# Design review: an antibody Fv against a MarR family regulator

The target is a MarR family transcriptional regulator from Actinomycetes, possibly one domain of it: MLAVRTLARVSRVLERSTAELNLAHYRVLSAIAGGDARASRVAQRLALGRPAISAAVDALTKRGLVVRSDVDGDQRATALSLTPLGERLLAETEAEMVARVGALAGRTPDPEQVLRVLGWLGPAIDELVAEHLASR

The starting Fv: VH: EVQLQQSGAELVRPGALVKLSCKASGFIFKFRIIHWVKQRPEQGLELIGWINAYNGKSIYDPKFQDKASITADTSSNTAYLQLSSLTSEDTAVYYCARREIGYLDYWGQGTTLTVSS VL: DIKMTQSPSSMSASLGESVTITCKASRDITFGFSWYQQKPWKSPKTLIYYSKNLMDGVPSRFSGSGSGQDYSLTISSLESDDTATYYCLQSSLGSSTFGSGTKLELK

Predicted complex (target, then binder):
């Protein structure tokens, strides 16, 4: 119970970053920057439906953070990339999130252990997401 | 105690390349952002750029995009500023500073760079 | 990008006077606004963050105020130790910009 409540509270700390980029939009930008050039790959990585991804991409495009382009001759395939403003806003958001996590860890008796343990959750989350997608 | 210890003064010729260092102590370096700031003689402060030590991502003010390269080595808790194709316009004091959320909270002592023929 | 107009560029004042330095942004600042003091041959020192919050160890005669586009730093009861150049910094996601500085000298 303590671990669950703590994780929920950590999530609120990250959400208090800024009004410039919410976590849902942050995740979309991060996926595009990481090489997921297609909306379908972004949807798969984030375990989100097409309407949710389409809405996020539309909002980010209107803000000048993402651009769409057609893949040669295939109008069903849309390539996504970040604009220079999109790259800067993503980097600033990550910097702020890193600082908040670092500040939390620094208030614990063993900051390095806290951060190492959190790092172990990444692969486990990836496996759960992959299993979820395979069952659909 | 938070400290940012910068490398010593440099005297270099035009066209050369220089690498300045900023060694951090008293905090967890890889979870912090380090800014580099330029100040020409009797001039104001200019942001060069910054690095996220966690992921190695560097962001530059457009004026410095083709002049500066910012890197970090988490094994030595050191940030670096590399300046290329030096001219007299690069003669300045260079500061590193740690970013808190929305401001710079600790500053290095500065490194004087002189570019002279 | 957000342009910062800091004024005055320099000023002289007497001990015990109150002085005000201003910074005006070309757009509303939505994240961070801070003030720095730099004495000759020294690195900058952070005075105020989030527009009005004093850093630990900063005397209470320093105060900051402002929101939106307009920000000010006030030094009440000026002391000789306050001779310095003062800079503002706006910090918004995507950019940060220093003001041009205000050199404060005692008469």
């Amino acid at each position: 119970m303590l671990a669950v409540r703590t994780l929920a509270r950590v999530s609120r700390v990250l959400e208090r970053s800024t009004a410039e980029l919410n976590l849902a939009h942050y995740r979309v930008l991060s996926a595009i920057a990481g090489g997921d050039a297609r909306a379908s790959r972004v949807a798969q990585r984030l375990a989100l439906g097409r309407p949710a991804i389409s809405a996020a991409v539309d909002a980010l495009t209107k803000r000048g953070l993402v651009v769409r382009s057609d893949v040669d001759g295939d109008q069903r395939a849309t390539a996504l990339s970040l604009t220079p403003l999109g790259e800067r806003l993503l980097a600033e958001t990550e910097a702020e999130m890193v600082a908040r996590v670092g500040a939390l860890a620094g208030r614990t008796p063993d900051p390095e252990q806290v951060l190492r343990v959190l790092g172990w959750l990444g692969p486990a989350i990836d496996e759960l997401v992959a299993e979820h997608l395979a069952s659909r | 105690e938070v400290q940012l210890q910068q490398s010593g003064a440099e005297l270099v010729r035009p066209g050369a390349l220089v690498k300045l260092s900023c060694k951090a102590s008293g905090f967890i370096f890889k979870f912090r952002i380090i800014h580099w700031v330029k100040q020409r003689p009797e001039q104001g402060l200019e942001l060069i750029g910054w690095i996220n030590a966690y992921n190695g991502k560097s962001i530059y003010d457009p004026k410095f995009q083709d002049k500066a390269s910012i890197t970090a080595d988490t094994s030595s808790n050191t940030a670096y500023l590399q300046l290329s194709s030096l001219t007299s316009e690069d003669t300045a004091v260079y500061y590193c500073a740690r970013r808190e959320i929305g401001y710079l909270d600790y500053w290095g002592q500065g490194t004087t760079l002189t570019v002279s023929s | 990008d957000i342009k910062m107009t800091q004024s005055p560029s320099s000023m002289s004042a007497s001990l015990g006077e109150s002085v005000t330095i201003t910074c005006k942004a070309s757009r509303d600042i939505t994240f961070g606004f801070s003030w720095y003091q730099q004495k000759p041959w020294k690195s900058p020192k952070t005075l105020i963050y989030y527009s009005k919050n004093l850093m630990d160890g900063v005397p209470s005669r320093f105060s900051g105020s402002g929101s939106g586009q307009d920000y000010s730093l006030t030094i009440s009861s000026l002391e000789s130790d306050d001779t310095a150049t003062y800079y503002c910094l706006q910090s918004s996601l995507g950019s940060s910009t220093f003001g041009s500085g205000t050199k404060l000298e005692l008469k």

Numbering runs sequentially along each chain, and binder residues carry the prefix VH or VL. All structures here are models, so every effect on binding is a prediction.

The site centers on a target helix bearing Ala91, Glu92, Ala95, Glu96, Val98 and Arg100. At the start, VH CDR-H1 and CDR-H2 cover its nonpolar side chains, VH Arg99 pairs with target Glu92, and VL Leu93 reaches toward target Glu20 in a neighboring loop.

## 1. VL Leu93→Gly

The VL Leu93→Gly variant is predicted to bind more weakly than the starting design. The CDR-L3 leucine lies against target Thr18, Glu20, Leu89 and Glu92, and with glycine the model finds no reliable placement. In this setting the side chain seems to provide needed contact, and it stays.

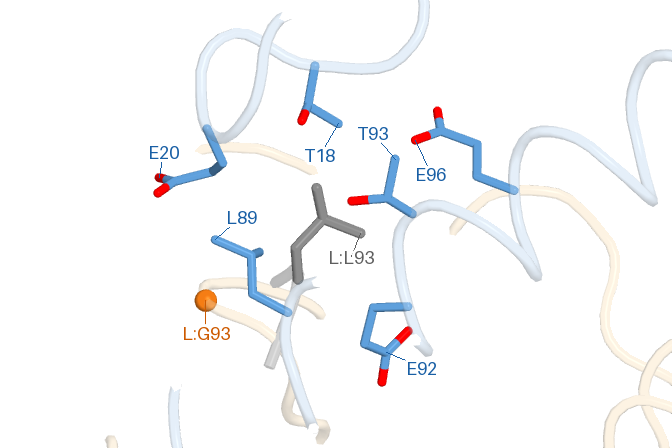
VL Leu93→Gly, overlaid on the earlier pose near target Thr18, Glu20, Leu89 and Glu92, with the old side chain gray, the new orange and target residues blue. Throughout, dashed lines are the polar contacts of just the one model drawn; only those that persist from model to model count as bonds in the text.

## 2. VH Gly102→Lys

Where VH Gly102→Lys is made, predicted affinity climbs. Glycine at this CDR-H3 position has no lasting contact, whereas lysine forms salt bridges with target Glu92 and Glu96. These acids sit about a helical turn apart, so one amine can serve both, which probably explains the gain. Meanwhile VL Ser92 gains a hydrogen bond to target Glu20, and VL Leu93 stops resting against Glu20 and Leu89. This becomes the working design.

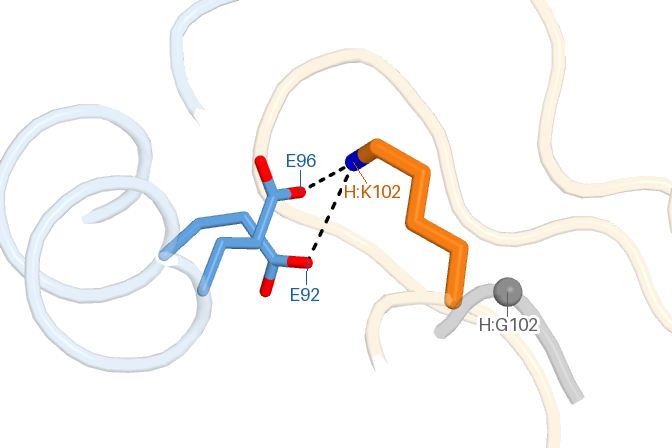
VH Gly102→Lys beside target Glu92 and Glu96.

## 3. VH Trp50→Ile + VH Glu100→Gly

With VH Trp50→Ile + VH Glu100→Gly in place, the binder falls far below the working design in predicted binding. The CDR-H2 tryptophan spans target Ala91, Glu92 and Ala95, while the CDR-H3 glutamate has no stable contact. The variant cannot be docked convincingly and is dropped. Losing the broad ring is the likelier cause, though glycine may also loosen CDR-H3.

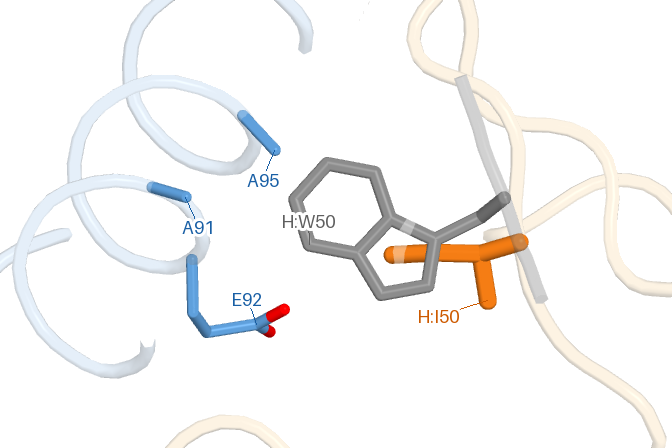
VH Trp50→Ile beside target Ala91, Glu92 and Ala95.

## 4. VH Phe31→Trp + VH Ile59→His + VL Gly94→Leu

For the variant combining VH Phe31→Trp + VH Ile59→His + VL Gly94→Leu, modeled binding is far weaker. Beforehand, VH Phe31 covers target Val98, Gly102 and Leu115, VH Ile59 touches Arg88 and Ala91, and the VL Gly94 backbone hydrogen-bonds to Arg88. Afterward no dependable arrangement emerges. Added bulk or polarity could be responsible, but the three effects cannot be separated, and none of the replacements is kept.

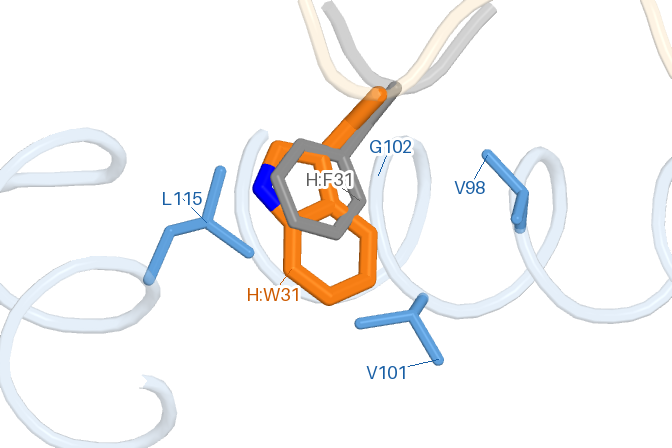
VH Phe31→Trp beside target Val98, Gly102 and Leu115.

## 5. VH Ile101→Lys + VL Leu93→Gly

Where VH Ile101→Lys + VL Leu93→Gly are made, computed affinity rises. VH Ile101 rests against target Glu96 and Arg100, which the lysine only grazes. VL Leu93 now contributes a backbone hydrogen bond to target Glu20, and glycine preserves it. Elsewhere, VH Lys30 pairs with target Glu112, VH Asn52 meets Ala95 and VH Arg99 lies closer against Glu92, while VH Ile28 leaves Pro111.

The glycine that hurts in variant 1 is probably tolerated because the leucine has already given up much of its packing. Neither replacement can be credited alone, and both are carried forward.

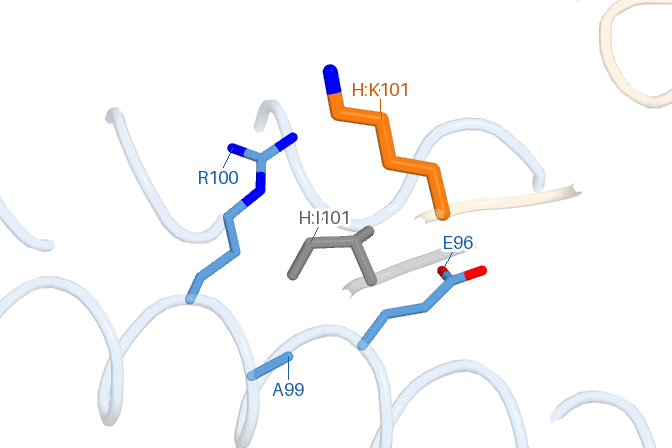
VH Ile101→Lys beside target Glu96, Ala99 and Arg100.

## 6. VH Phe31→Leu + VL Gly94→Leu

With VH Phe31→Leu + VL Gly94→Leu in place, the binder is predicted to underperform the working design. VH Leu31 keeps the ring's contacts with target Gly102 and Leu115 and adds Val98. VL Leu94 trades a backbone hydrogen bond to Arg88 for packing against Leu85, Arg88 and Leu89. Other new contacts appear, but the VH Lys30 salt bridge and the VH Asn52 contact disappear. The added packing may come at the price of a shifted fit, and the pair is set aside.

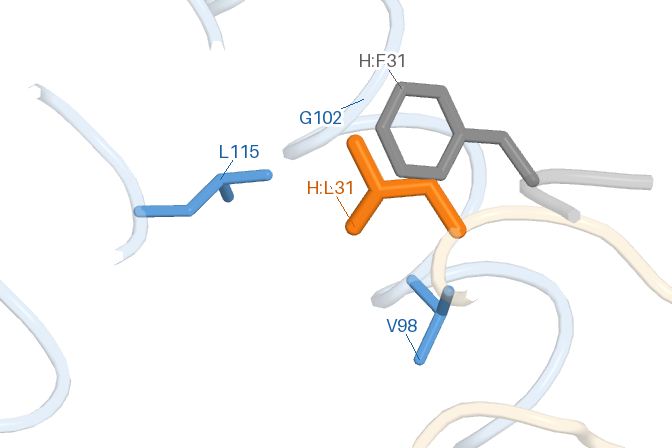
VH Phe31→Leu beside target Val98, Gly102 and Leu115.

## 7. VH Ile33→Met

The VH Ile33→Met variant has stronger predicted binding and becomes the working design. Both CDR-H1 side chains sit against target Ala95, and the only other change is lost packing between VH Arg99 and target Glu92. The contacts do not explain the gain, though unbranched methionine may settle more easily over the small alanine.

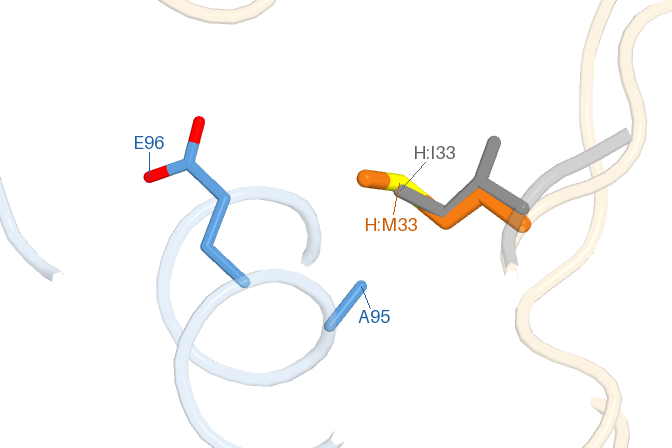
VH Ile33→Met beside target Ala95 and Glu96.

## 8. VH Tyr54→Phe

Where VH Tyr54→Phe is made, predicted affinity is essentially preserved. Either CDR-H2 ring lies against target Val98, suggesting that the hydroxyl contributes little. Tyrosine stays.

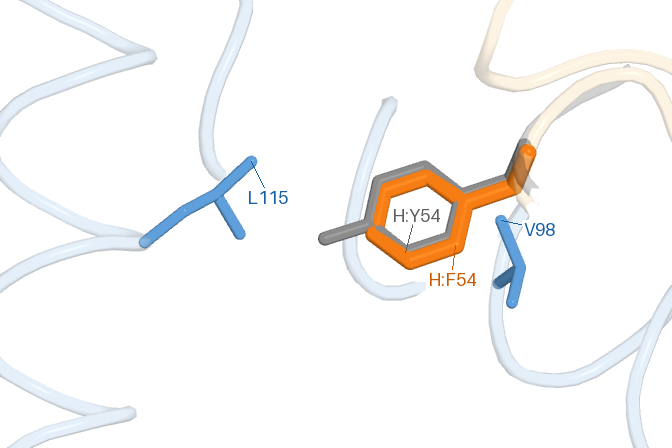
VH Tyr54→Phe beside target Val98 and Leu115.

## 9. VH Ile59→Asp

With VH Ile59→Asp in place, the binder trails the working design by a wide predicted margin. The CDR-H2 isoleucine contacts target Arg88 and Ala91, and aspartate leaves the docking uncertain. An acid might seem a natural partner for arginine, but this position apparently needs nonpolar surface against the alanine and the arginine's carbon chain. Isoleucine is retained.

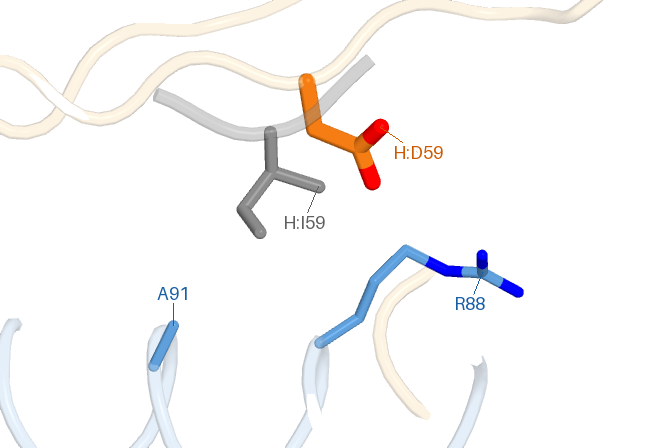
VH Ile59→Asp beside target Arg88 and Ala91.

## 10. VL Ser96→Asn

The VL Ser96→Asn variant is on par with the working design in modeled binding. Serine at this CDR-L3 position has no persistent contact, while asparagine hydrogen-bonds to target Glu92. The bond may only repay the cost of displacing water, so serine remains.

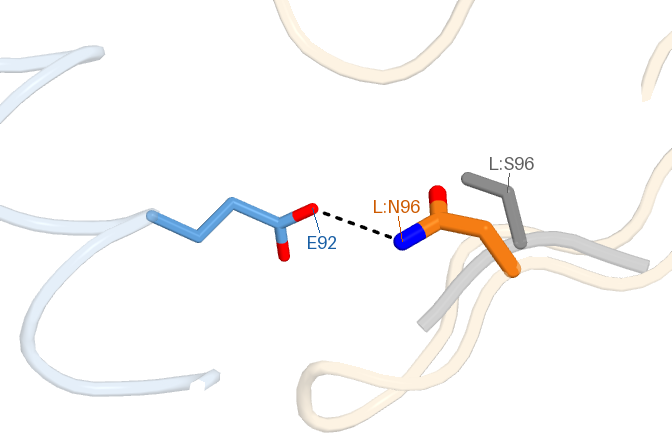
VL Ser96→Asn beside target Glu92.

## 11. VH Arg32→Ile

Where VH Arg32→Ile is made, predicted affinity slips. The CDR-H1 arginine only brushes target Ala99, isoleucine makes no regular contact, and VH Arg99 regains packing against target Glu92. These small changes leave the decline unexplained. Arginine may support the loop or complement the site's acids from a distance, and it stays.

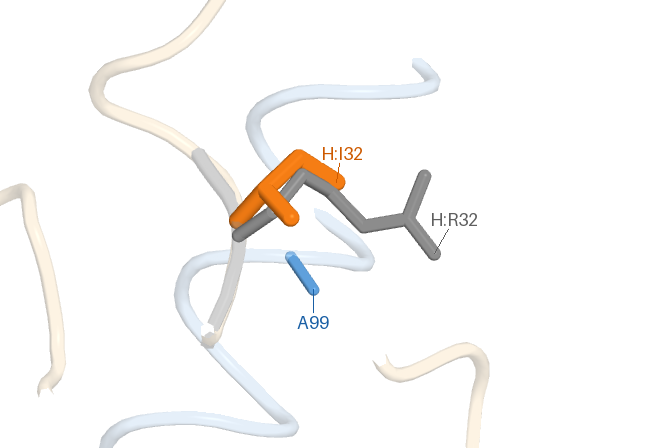
VH Arg32→Ile beside target Ala99.

## 12. VL Gly94→Tyr

With VL Gly94→Tyr in place, the binder is expected to underperform the working design. The glycine backbone at this stage hydrogen-bonds to target Glu92. Tyrosine instead bonds to Arg63 and, through its backbone, Arg88, and lies against Leu85 and Leu89. However, VH Asn52, VH Lys57 and VH Lys102 lose packing against target Ala95, Ala91 and Glu20 respectively, although VH Lys102 gains some against Glu96. As in variant 6, bulk here seems to disturb the VH fit. Glycine is kept.

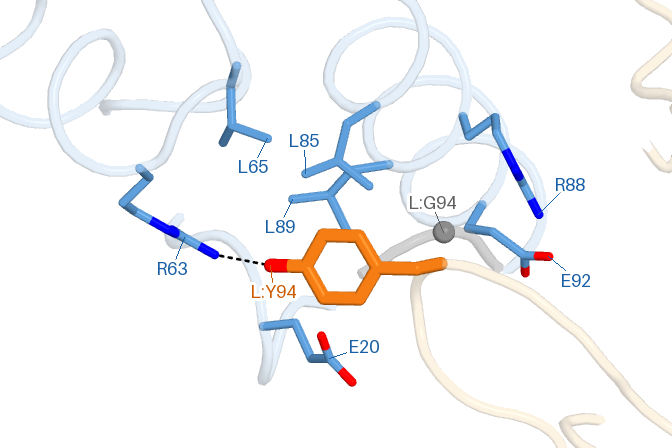
VL Gly94→Tyr among target Arg63, Leu85, Arg88, Leu89 and Glu92.

## 13. VH Asn52→Leu + VL Ser92→Trp + VL Ser96→Asn

For the variant carrying VH Asn52→Leu + VL Ser92→Trp + VL Ser96→Asn, predicted binding is stronger. In CDR-H2, leucine extends asparagine's contact with target Ala95 to Val98, matching a nonpolar surface. In CDR-L3, tryptophan lies against Glu20 and Arg63, where serine only skims Glu20. VL Asn96 again bonds to Glu92. VH Phe31, VH Arg32 and VH Tyr54 gain contact with target Val98, Ala99 and Leu115 respectively, while VH Arg99 loses a salt bridge to Glu96.

Because VL Ser96→Asn is neutral alone, the other two are the likelier contributors, in unknown shares. All three join the working design.

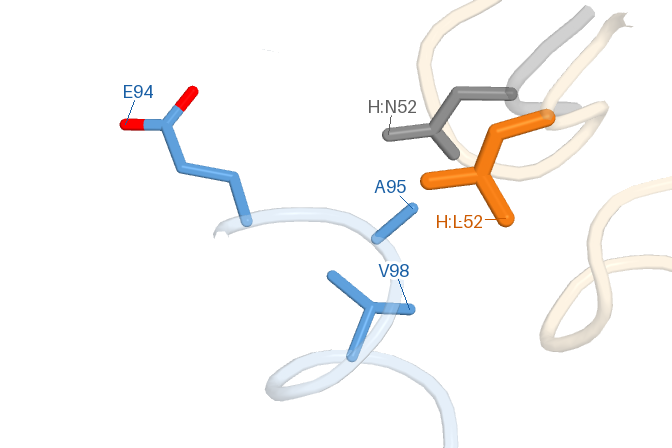
VH Asn52→Leu beside target Ala95 and Val98.

## 14. VH Lys102→Asn

Where VH Lys102→Asn is made, computed affinity drops. By now this lysine forms salt bridges with target Glu20, Glu92 and Glu96 and touches Ala19. Shorter, neutral asparagine holds none of these. VH Lys101 also loses contact with Ala19 and its hydrogen bond to the Arg16 backbone, and VH Arg32 leaves Ala99. Together with variant 2, this argues for both reach and positive charge, and lysine stays.

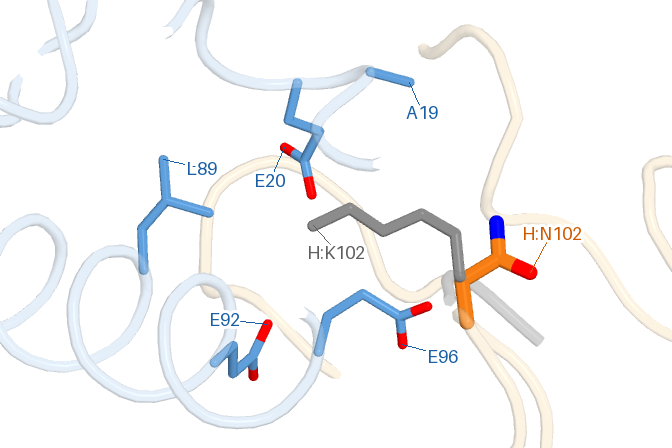
VH Lys102→Asn among target Ala19, Glu20, Glu92 and Glu96.

## 15. VH Leu52→Asp + VL Ser95→Gly

With VH Leu52→Asp + VL Ser95→Gly in place, the binder is predicted to fall far short of the working design. The leucine covers target Ala95 and Val98, while the serine scarcely reaches Leu85. The variant has no trustworthy modeled position and is discarded. A charge against nonpolar surface is the probable cause, though extra CDR-L3 flexibility could contribute.

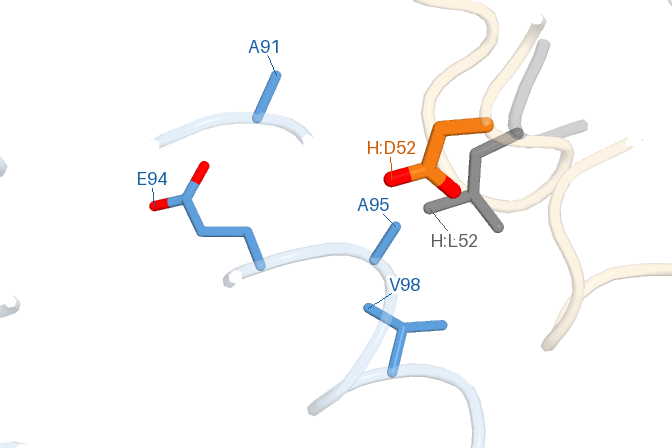
VH Leu52→Asp, overlaid on the earlier pose near target Ala95 and Val98.

## 16. VH Leu52→Met + VL Arg27→Lys

The variant with VH Leu52→Met + VL Arg27→Lys has weaker predicted binding. Methionine retains the contacts with target Ala95 and Val98, while the CDR-L1 lysine loses arginine's marginal touch on Leu85. VH Phe31 leaves Val98, VH Arg32 leaves Ala99, and VH Lys101 loses its bond to Arg16. Leucine's branched shape may seat its neighbors better, but the pairing prevents a firm attribution. Neither replacement is adopted.

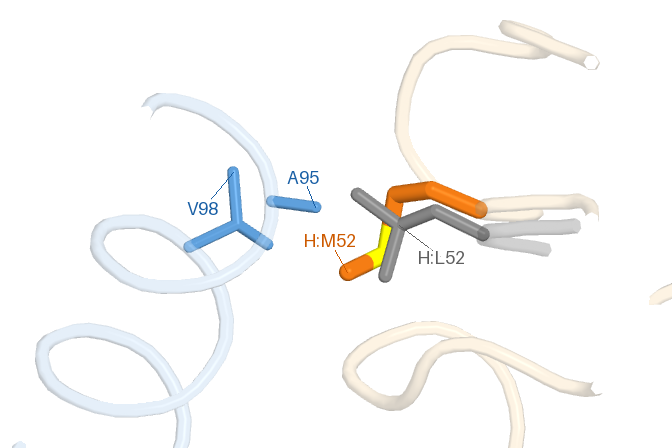
VH Leu52→Met beside target Ala95 and Val98.

## The resulting design

The best design overall is variant 13: VH: EVQLQQSGAELVRPGALVKLSCKASGFIFKFRMIHWVKQRPEQGLELIGWILAYNGKSIYDPKFQDKASITADTSSNTAYLQLSSLTSEDTAVYYCARREKKYLDYWGQGTTLTVSS VL: DIKMTQSPSSMSASLGESVTITCKASRDITFGFSWYQQKPWKSPKTLIYYSKNLMDGVPSRFSGSGSGQDYSLTISSLESDDTATYYCLQSWGGSNTFGSGTKLELK

It carries VH Met33, Leu52, Lys101 and Lys102, with VL Trp92, Gly93 and Asn96. Its predicted binding is far stronger than that of the start, and its interface is modeled with confidence.

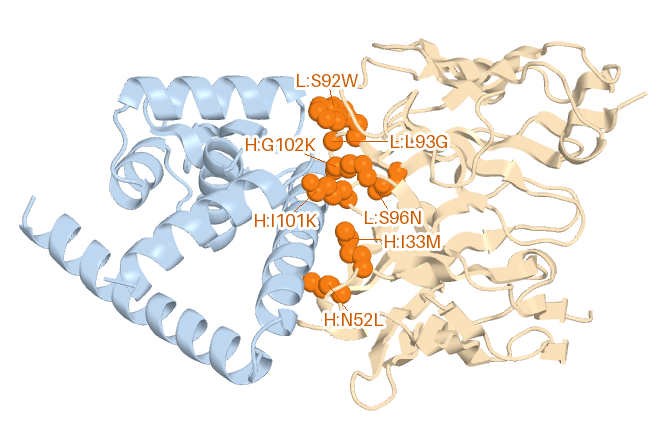
The final complex, with the target pale blue, the binder pale orange and side chains that differ from the start as orange spheres.

## What this target wants

The predictions favor nonpolar cover along target Ala91, Ala95, Val98, Gly102 and Leu115. That means aromatic rings at VH Phe31, Trp50 and Tyr54, where phenylalanine also serves, and aliphatic side chains at VH Met33, Leu52 and Ile59.

They also favor long, positive side chains at the target's acids. VH Lys102 has the clearest support, bridging Glu20, Glu92 and Glu96, while VH Arg99 pairs with Glu92 and VH Lys30 with Glu112. VH Arg32 is worth keeping despite its modest contact. In CDR-L3, the favored arrangement puts VL Trp92 against target Glu20 and Arg63, with VL Gly93 and Gly94 bonding through their backbones to Glu20 and Arg88.

The models argue against acid at VH position 59 and bulk at VL position 94. Less certainly, since these come with other replacements, they disfavor acid at VH position 52 and shrinking VH Trp50. Trimming VL Leu93 appears safe only once its side chain has given up much of its packing.